Designing an antibody Fv against the copper chaperone CopZ

The target is CopZ from Lactobacillales, a small chaperone that carries copper within the bacterial cell.

Target sequence: MKETFTVNRMTCKHCAARVEEGINTLEGIQKVKVNLKKNQATVKFDESTVDLETIKNKVKETGYEVEV

The binder is an antibody Fv, made of a heavy-chain and a light-chain variable domain.

Starting design: VH: QVQLQQSGPRLVRPSQTLSLTCAISGDSVGSDMAGWSWIRQSPSRGLEWLGRTVYKGIWFNDYAVSVKSRITVNPDTSRNQFTLQLNSVTPEDTALYYCARHFNDDEGYSEALYYWGQGTLVTVSS VL: QSALTQPASVSGSPGQSITISCTGTSSDVVQLKFVSWYQQHPDKAPKVLLYEASKRASGVSSRFSGSKSGNTASLTISGLQAEDQADYHCSSVIDGDSLVFGGGTKLTVL

Co-folded model of the target and the binder:
């Protein structure tokens, strides 16, 4: 499954790296791409193992705002 | 070419507020995702990053834990400058203060401090 | 104590190569992917040499190179010259948003 969602408050290259690293700690994540200028994260994941809400909650734990 | 010009040296008494200004030419303080930092240097503590301001739709500020309760970094787009305010200073705040601009590309700012001001020696003493 | 440790001093002869280390206390605290290196001559502001561990800043000689392995970033200066005598600082990102500096290394060219 592939989903794109908005991540706000990222201003820097190391901010984007924190989001990618955080999402990659979850089981079932296949690929993560953060576009800092567009305020977007795109995640490819196994929907039988992890859901989008878990992924979004992980991003919030790393210190950034997520839109639905 | 970006240039940073600091306001001159300061003698500040203990408990007062240290105020410094960094005037910018060759860029705008409000440039998208451009990071603007204050750093200080002393013989006992070496280089210390103090804080940063950056614009991305709104202004974001980050401060070093050691000074977070006393520091404010303010951008001023009308004068194209940014300021440091450090409250309740003690002799331990005596240092050479620098402003700096982070490296910035189309993807945002990075950790690197690419352009530096000339430095302002601030002495905190009675 | 800084979260980044550098040797206090290093020395070398003209034409030699030297390496300055910058060691983090933990990968969970310091992001070595985002290490910068600065050269500082007496009475001058620091000048960035490298960023993102190994990328050279504009106008910096290819004699300056950077690498990282484990919890250690390294600055290597090849073909050492008298004007390389200076203080060298590493910096990185801690807790995702804050910068920290190493204690600095004085390079003497003999």
């Amino acid at each position: 499954m592939k989903e794109t969602f908005t991540v706000n408050r990222m201003t820097c290259k190391h901010c984007a790296a924190r989001v990618e690293e955080g999402i990659n700690t979850l089981e079932g994540i296949q690929k993560v791409k953060v576009n800092l200028k567009k305020n977007q994260a795109t995640v490819k994941f196994d929907e039988s193992t992890v859901d989008l809400e878990t992924i979004k909650n992980k991003v919030k734990e790393t210190g950034y705002e997520v839109e639905v | 070419q970006v240039q940073l010009q600091q306001s001159g040296p300061r003698l500040v008494r203990p408990s007062q507020t240290l105020s410094l200004t960094c005037a910018i030419s060759g860029d705008s303080v409000g440039s998208d995702m451009a990071g603007w930092s204050w750093i200080r240097q002393s013989p006992s503590r070496g280089l210390e990053w103090l804080g940063r301001t950056v614009y991305k739709g709104i202004w974001f500020n980050d401060y070093a834990v050691s000074v977070k309760s006393r520091i404010t970094v303010n951008p001023d787009t009308s004068r194209n400058q940014f300021t440091l305010q450090l409250n309740s200073v003690t002799p331990e705040d005596t240092a050479l203060y620098y402003c700096a601009r982070h490296f910035n590309d189309d993807e945002g700012y990075s950790e690197a401090l690419y352009y530096w001001g000339q430095g302002t020696l601030v002495t905190v003493s009675s | 104590q800084s979260a980044l440790t550098q040797p206090a001093s290093v020395s070398g002869s003209p034409g030699q190569s030297i390496t300055i280390s910058c060691t983090g206390t933990s990968s969970d605290v310091v992001q070595l992917k985002f290490v910068s290196w600065y050269q500082q001559h007496p009475d001058k502001a620091p000048k960035v040499l490298l960023y993102e561990a190994s990328k050279r800043a504009s106008g910096v000689s290819s004699r300056f190179s950077g690498s990282k392995s484990g919890n250690t970033a390294s600055l290597t200066i090849s073909g050492l010259q008298a004007e390389d005598q200076a203080d060298y600082h590493c910096s990185s990102v801690i807790d995702g948003d804050s910068l920290v500096f190493g204690g600095g290394t004085k390079l003497t060219v003999l």

The site on the target comprises the loop residues R9, M10, T11 and C12, the helical residues K13, H14, C15, A17, R18, E21, L36 and K37, and the strand residue N39. Numbering runs sequentially along each chain and follows no antibody convention. Every structure and every effect on binding described here is computed, not measured. Each round modifies the running best and is judged against it.

1. A note on light-chain G96A: it is predicted to leave affinity for the target about as it is. This CDR-L3 glycine makes a backbone hydrogen bond to target H14, whereas alanine only grazes target H14 and R18. The added methyl group seems to be tolerated without offering anything, and the starting design remains the running best.

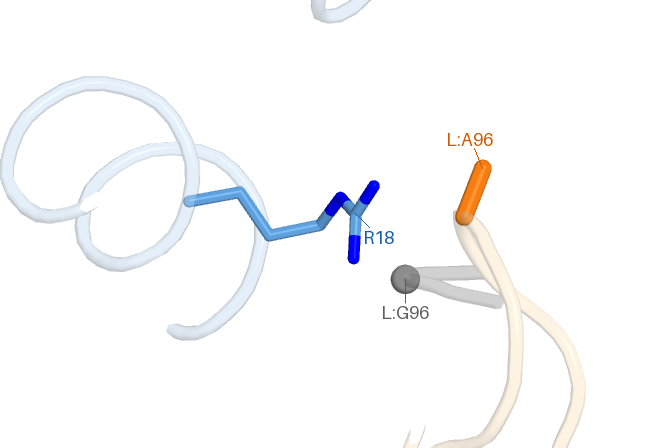
Light-chain G96A beside target R18, with the old side chain in gray, the new in orange and target residues in blue, as in all the close-ups. Each close-up shows one of several predicted models, with close polar atoms joined by dashes; the text goes by what most predictions agree on, which may be fewer bonds.

2. The light-chain D97V variant's predicted affinity, compared with that of the running best, is higher. Aspartate at this CDR-L3 position forms a salt bridge with target R18, while valine has no lasting contact with the target, so the contacts do not explain the gain. One possibility is that the bridge does not repay the cost of drawing water away from two charges. D97V is carried forward.

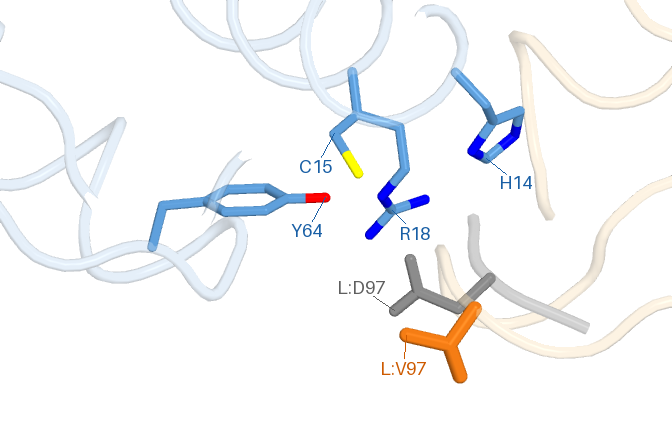
Light-chain D97V with target H14, C15, R18 and Y64.

3. The binder is modified through heavy-chain D106I, and its predicted affinity falls sharply. The aspartate, in CDR-H3, hydrogen-bonds through its backbone to target K37; with isoleucine, the complex cannot be modelled reliably. A backbone bond could in principle survive a change of side chain, so the greasy, branched isoleucine may instead be upsetting the shape of the loop. The replacement is dropped.

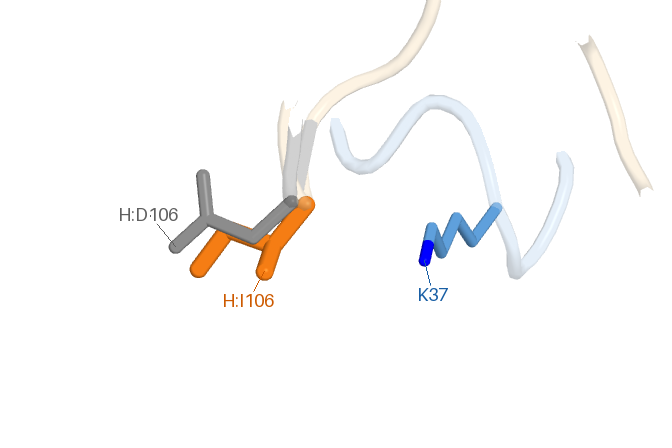
Heavy-chain D106I with target K37.

4. Checked in silico, light-chain F34Y looks like a downgrade. The CDR-L1 phenylalanine rests against target K13, H14 and A17, and tyrosine meets the same residues. The contacts therefore give no reason for the loss, though the extra hydroxyl may be poorly accommodated in a spot suited to a nonpolar ring. Phenylalanine stays.

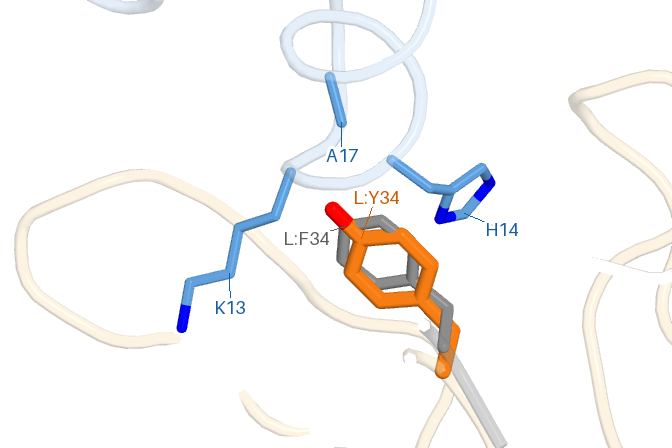
Light-chain F34Y with target K13, H14 and A17.

5. In terms of binding the target, heavy-chain Y109W is expected to make the binder inferior to the running best. This CDR-H3 tyrosine lies against target T11 and C12, hydrogen-bonds to T11, and pairs its backbone with that of target K13. Tryptophan keeps the packing and the backbone pairing, bonds to the backbone of target T11, and also reaches target H14. Touching more of the target does not help here, perhaps because the larger ring fits less comfortably. The replacement is not kept.

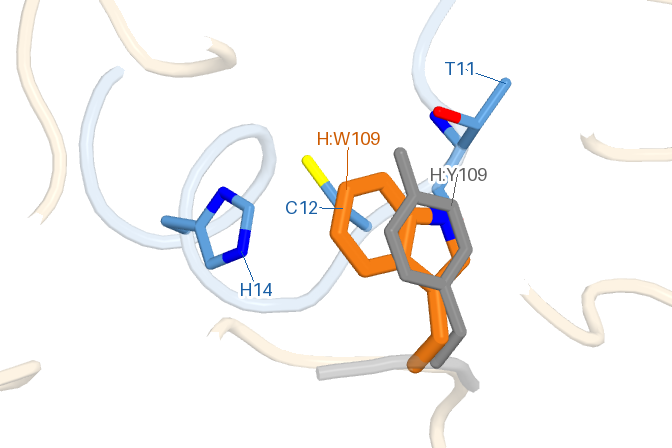
Heavy-chain Y109W with target T11, C12 and H14.

6. As for heavy-chain S31A, it leaves computed affinity essentially unchanged. Neither serine nor alanine at this CDR-H1 position stays in contact with the target, so removing the hydroxyl takes nothing evident from the interface. The running best stands.

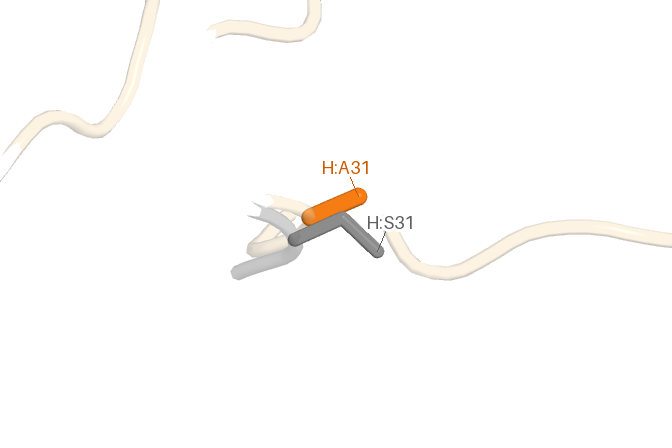
Heavy-chain S31A, with no target residue near enough to be drawn.

7. The light-chain E52P variant's modelled affinity is lower than that of the running best. The CDR-L2 glutamate forms a salt bridge with target K13, while proline makes no persistent contact. Elsewhere, light-chain F34 loses its packing against target K13, as does heavy-chain M33 against target K37, and heavy-chain D62 gains a salt bridge with target R9. The missing charge is a likely cause, although proline's constrained backbone may contribute too. Glutamate is retained.

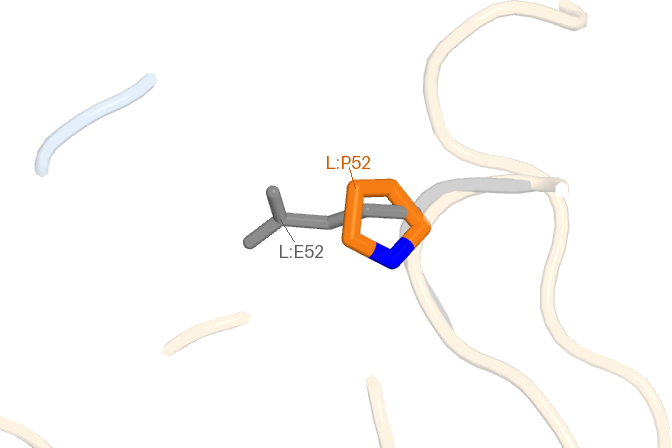
Light-chain E52P, with the old binder laid onto the new pose and no target residue near enough to be drawn.

8. It is through heavy-chain Y109M that the binder is next modified, and its predicted affinity rises. Methionine gives up tyrosine's hydrogen bond and packing with target T11, but still lies against target C12 and keeps the backbone pairing with target K13. Nearby, heavy-chain E107 gains a salt bridge with that same lysine. Taken with the tryptophan result, this suggests that a slim, flexible, nonpolar side chain lets CDR-H3 settle better than a broad ring does. Y109M is carried forward.

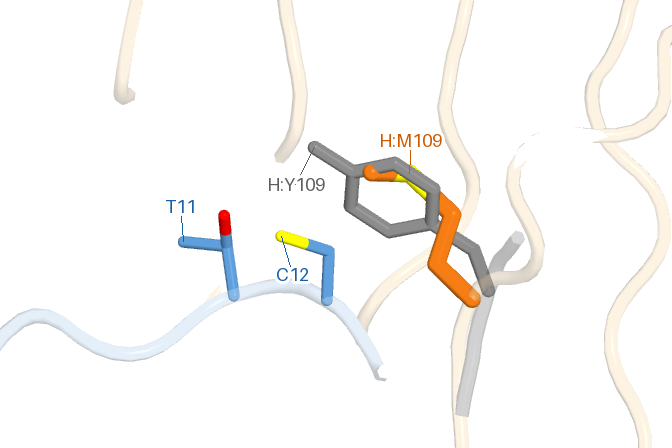
Heavy-chain Y109M with target T11 and C12.

9. Checked computationally, heavy-chain D105E + M109D + E111S looks like a severe downgrade. All three positions are in CDR-H3. Beforehand, heavy-chain D105 packs and forms a salt bridge with target K13, heavy-chain M109 engages target C12 and the K13 backbone, and heavy-chain E111 brushes target H14. Afterwards, no trustworthy placement on the target emerges. Putting a charge where methionine packs is a plausible problem, as is lengthening the acid beside the lysine, but the blame cannot be apportioned. None of the three is kept.

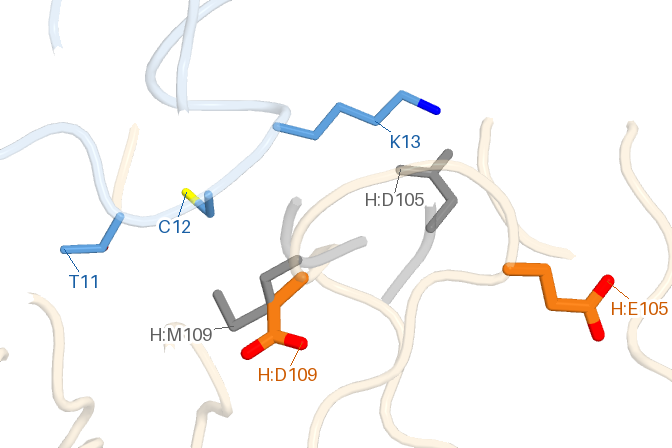
Heavy-chain M109D and D105E with target T11, C12 and K13.

10. In terms of predicted binding, heavy-chain S110T + light-chain Q31A + light-chain D95G makes the binder superior to the running best. Heavy-chain position 110, in CDR-H3, only skims target K13 before and after. In CDR-L1, glutamine lightly touches target H14, R18 and E21, and alanine only R18. Light-chain position 95, in CDR-L3, remains in marginal contact with target R18. The new interactions appear at neighbouring residues: light-chain D28 forms a salt bridge with target R18, and light-chain V30 packs against target R18 and E21. Smaller side chains may let CDR-L1 approach the helix, but no single replacement can be credited. All three are carried forward.

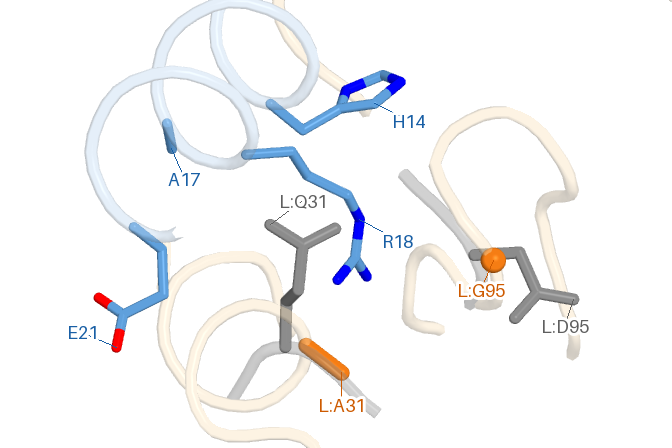
Light-chain Q31A and D95G with target H14, A17, R18 and E21.

11. A note on heavy-chain K56T: it greatly weakens predicted affinity. This CDR-H2 lysine hydrogen-bonds to the backbone of target M10 and L36, and also to target N39. Threonine loses these bonds and leans on target T11, as heavy-chain M33 now does too. Lysine carries a multiple hydrogen-bond donor at the end of a long arm, and threonine is probably too short to reach the same acceptors. Lysine stays.

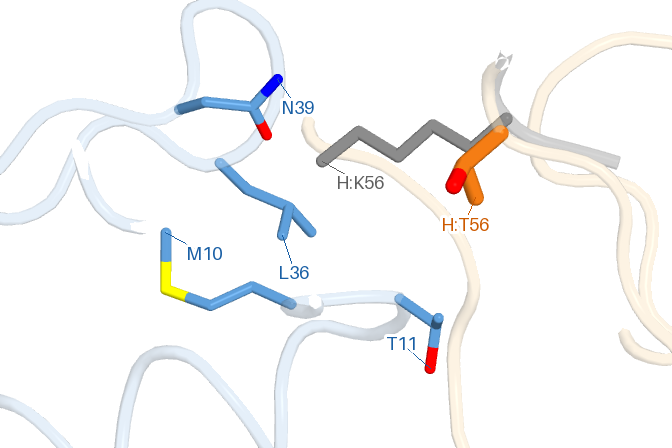
Heavy-chain K56T with target M10, T11, L36 and N39.

12. The heavy-chain K56V variant's computed affinity, compared with that of the running best, is far lower. Valine also sits against target T11 and forfeits the bonds to target M10, L36 and N39, while heavy-chain M109 picks up packing with target T11. A polar and a nonpolar side chain of similar shape thus fare alike, which points to lysine's reach and charged tip as what matters. The replacement is discarded.

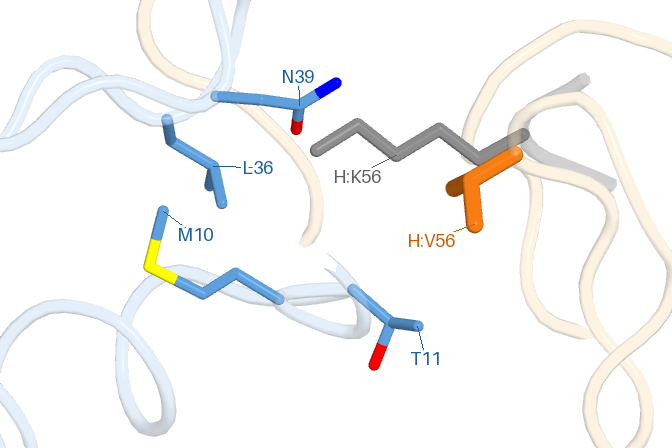
Heavy-chain K56V with target M10, T11, L36 and N39.

13. The binder is modified through light-chain A31L, and its predicted affinity holds roughly steady. Alanine has a glancing contact with target R18, and leucine finds no stable partner, although neighbouring light-chain V30 gains packing against target H14. The extra nonpolar bulk seems to go unused, and the running best keeps alanine.

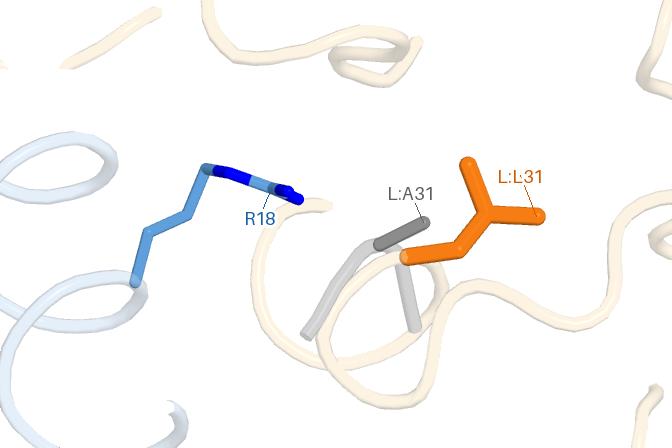
Light-chain A31L with target R18.

14. Checked in silico, light-chain F34N looks like a step down. The ring's packing against target K13, H14 and A17 gives way to a hydrogen bond with H14. The rest of CDR-L1 changes too: light-chain D28 loses its bridge to target R18, light-chain V30 comes away from target R18 and E21, and light-chain K33 gains a bridge to target E21. Together with the tyrosine result, this implies that the position prefers a wholly nonpolar ring, which may also support the surrounding loop. The replacement is dropped.

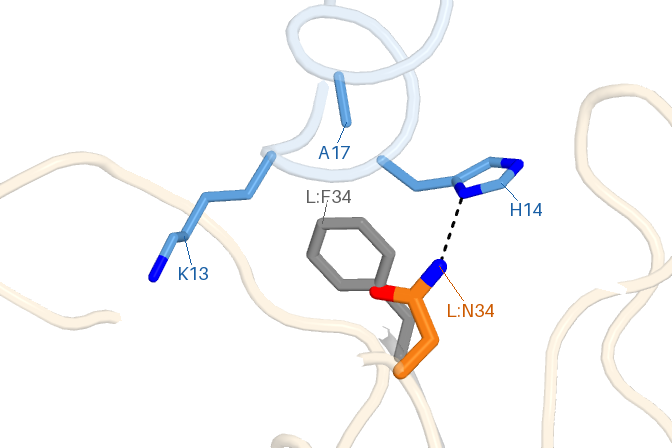
Light-chain F34N with target K13, H14 and A17.

15. In terms of binding the target, heavy-chain V54H + heavy-chain F60H + light-chain V97Q is predicted to make the binder inferior to the running best. In CDR-H2, both histidines preserve packing against target T11, but the phenylalanine's contact with target R9 disappears. In CDR-L3, valine by now grazes target H14, whereas glutamine lies against target C15. Making the patch over target T11 more polar could account for the loss, but the replacements are not tested separately. All are set aside.

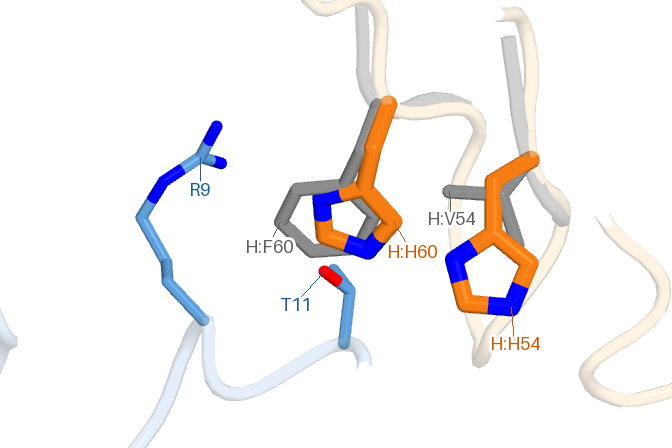
Heavy-chain F60H and V54H with target R9 and T11.

16. As for light-chain E52Q, it weakens modelled affinity. The salt bridge with target K13 dwindles to a faint contact. Glutamine has nearly the shape of glutamate without the charge, so this is a cleaner comparison than proline, and both results suggest that the negative charge is what counts here. Glutamate stays.

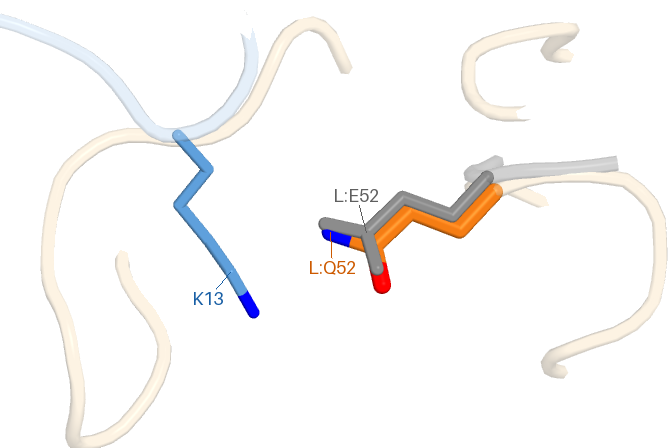
Light-chain E52Q with target K13.

17. For heavy-chain E107A + light-chain V30H + light-chain G96D, predicted affinity is about the same as that of the running best. The CDR-H3 alanine still packs against target K13 but loses glutamate's salt bridge. The CDR-L1 histidine keeps valine's packing with target R18 and E21, loses target A17, and adds a hydrogen bond to E21. The CDR-L3 aspartate retains the backbone bond to target H14 and forms a salt bridge with target R18, while light-chain D28 loses its own. Gains and losses may cancel, or each may be small. The running best is unchanged.

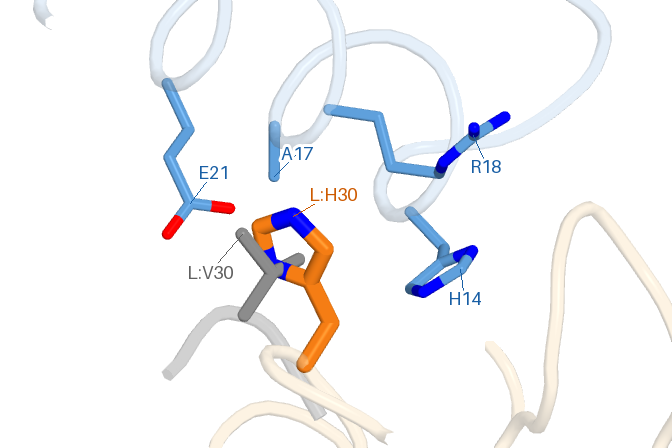
Light-chain V30H with target H14, A17, R18 and E21.

The best design overall is the one from round 10, carrying heavy-chain Y109M + S110T and light-chain Q31A + D95G + D97V. It is predicted to bind far better than the starting design, and its interface is modelled with moderate confidence.

Final design: VH: QVQLQQSGPRLVRPSQTLSLTCAISGDSVGSDMAGWSWIRQSPSRGLEWLGRTVYKGIWFNDYAVSVKSRITVNPDTSRNQFTLQLNSVTPEDTALYYCARHFNDDEGMTEALYYWGQGTLVTVSS VL: QSALTQPASVSGSPGQSITISCTGTSSDVVALKFVSWYQQHPDKAPKVLLYEASKRASGVSSRFSGSKSGNTASLTISGLQAEDQADYHCSSVIGGVSLVFGGGTKLTVL

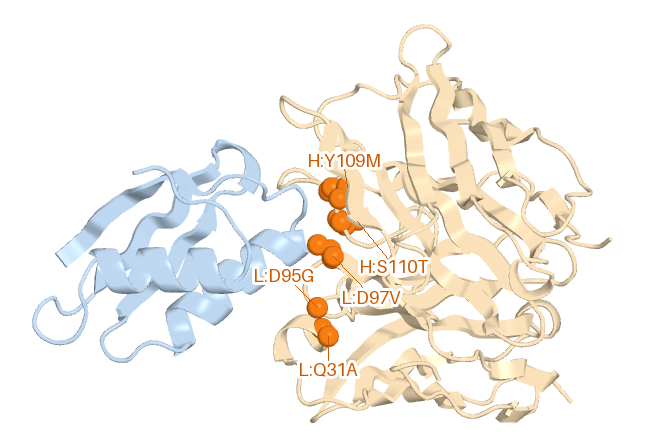
The whole final complex, with the target in pale blue, the binder in pale orange and the side chains that differ from the start as orange spheres.

What, then, does CopZ want from a binder? The predictions strongly favor lysine at heavy-chain 56, long enough to donate hydrogen bonds to target M10, L36 and N39. They also favor acidic partners around target K13. The case is clearest for light-chain E52; heavy-chain D105 and E107 form salt bridges as well, but are changed only in combinations, and one lacking E107 holds level. Beside target K37, they much prefer heavy-chain D106 to isoleucine.

For packing, the predictions favor phenylalanine at light-chain 34, against target K13, H14 and A17, and flexible methionine at heavy-chain 109, against target C12. On less direct evidence, they favor nonpolar heavy-chain V54 and F60 over target T11. Around target R18, the favored design has a small residue at light-chain 95 and an uncharged one at 97, with light-chain D28 supplying the salt bridge and light-chain V30 the packing. Position 31 of either chain and light-chain 96 appear fairly tolerant.

The computed outcomes argue against shortening heavy-chain K56, neutralizing light-chain E52, adding polarity at light-chain 34, enlarging the ring at heavy-chain 109, or making the combined CDR-H3 change that puts an acid at that position. They also caution against judging a replacement by its own contacts alone, since the predicted gains here come with little or no new contact at the replaced positions.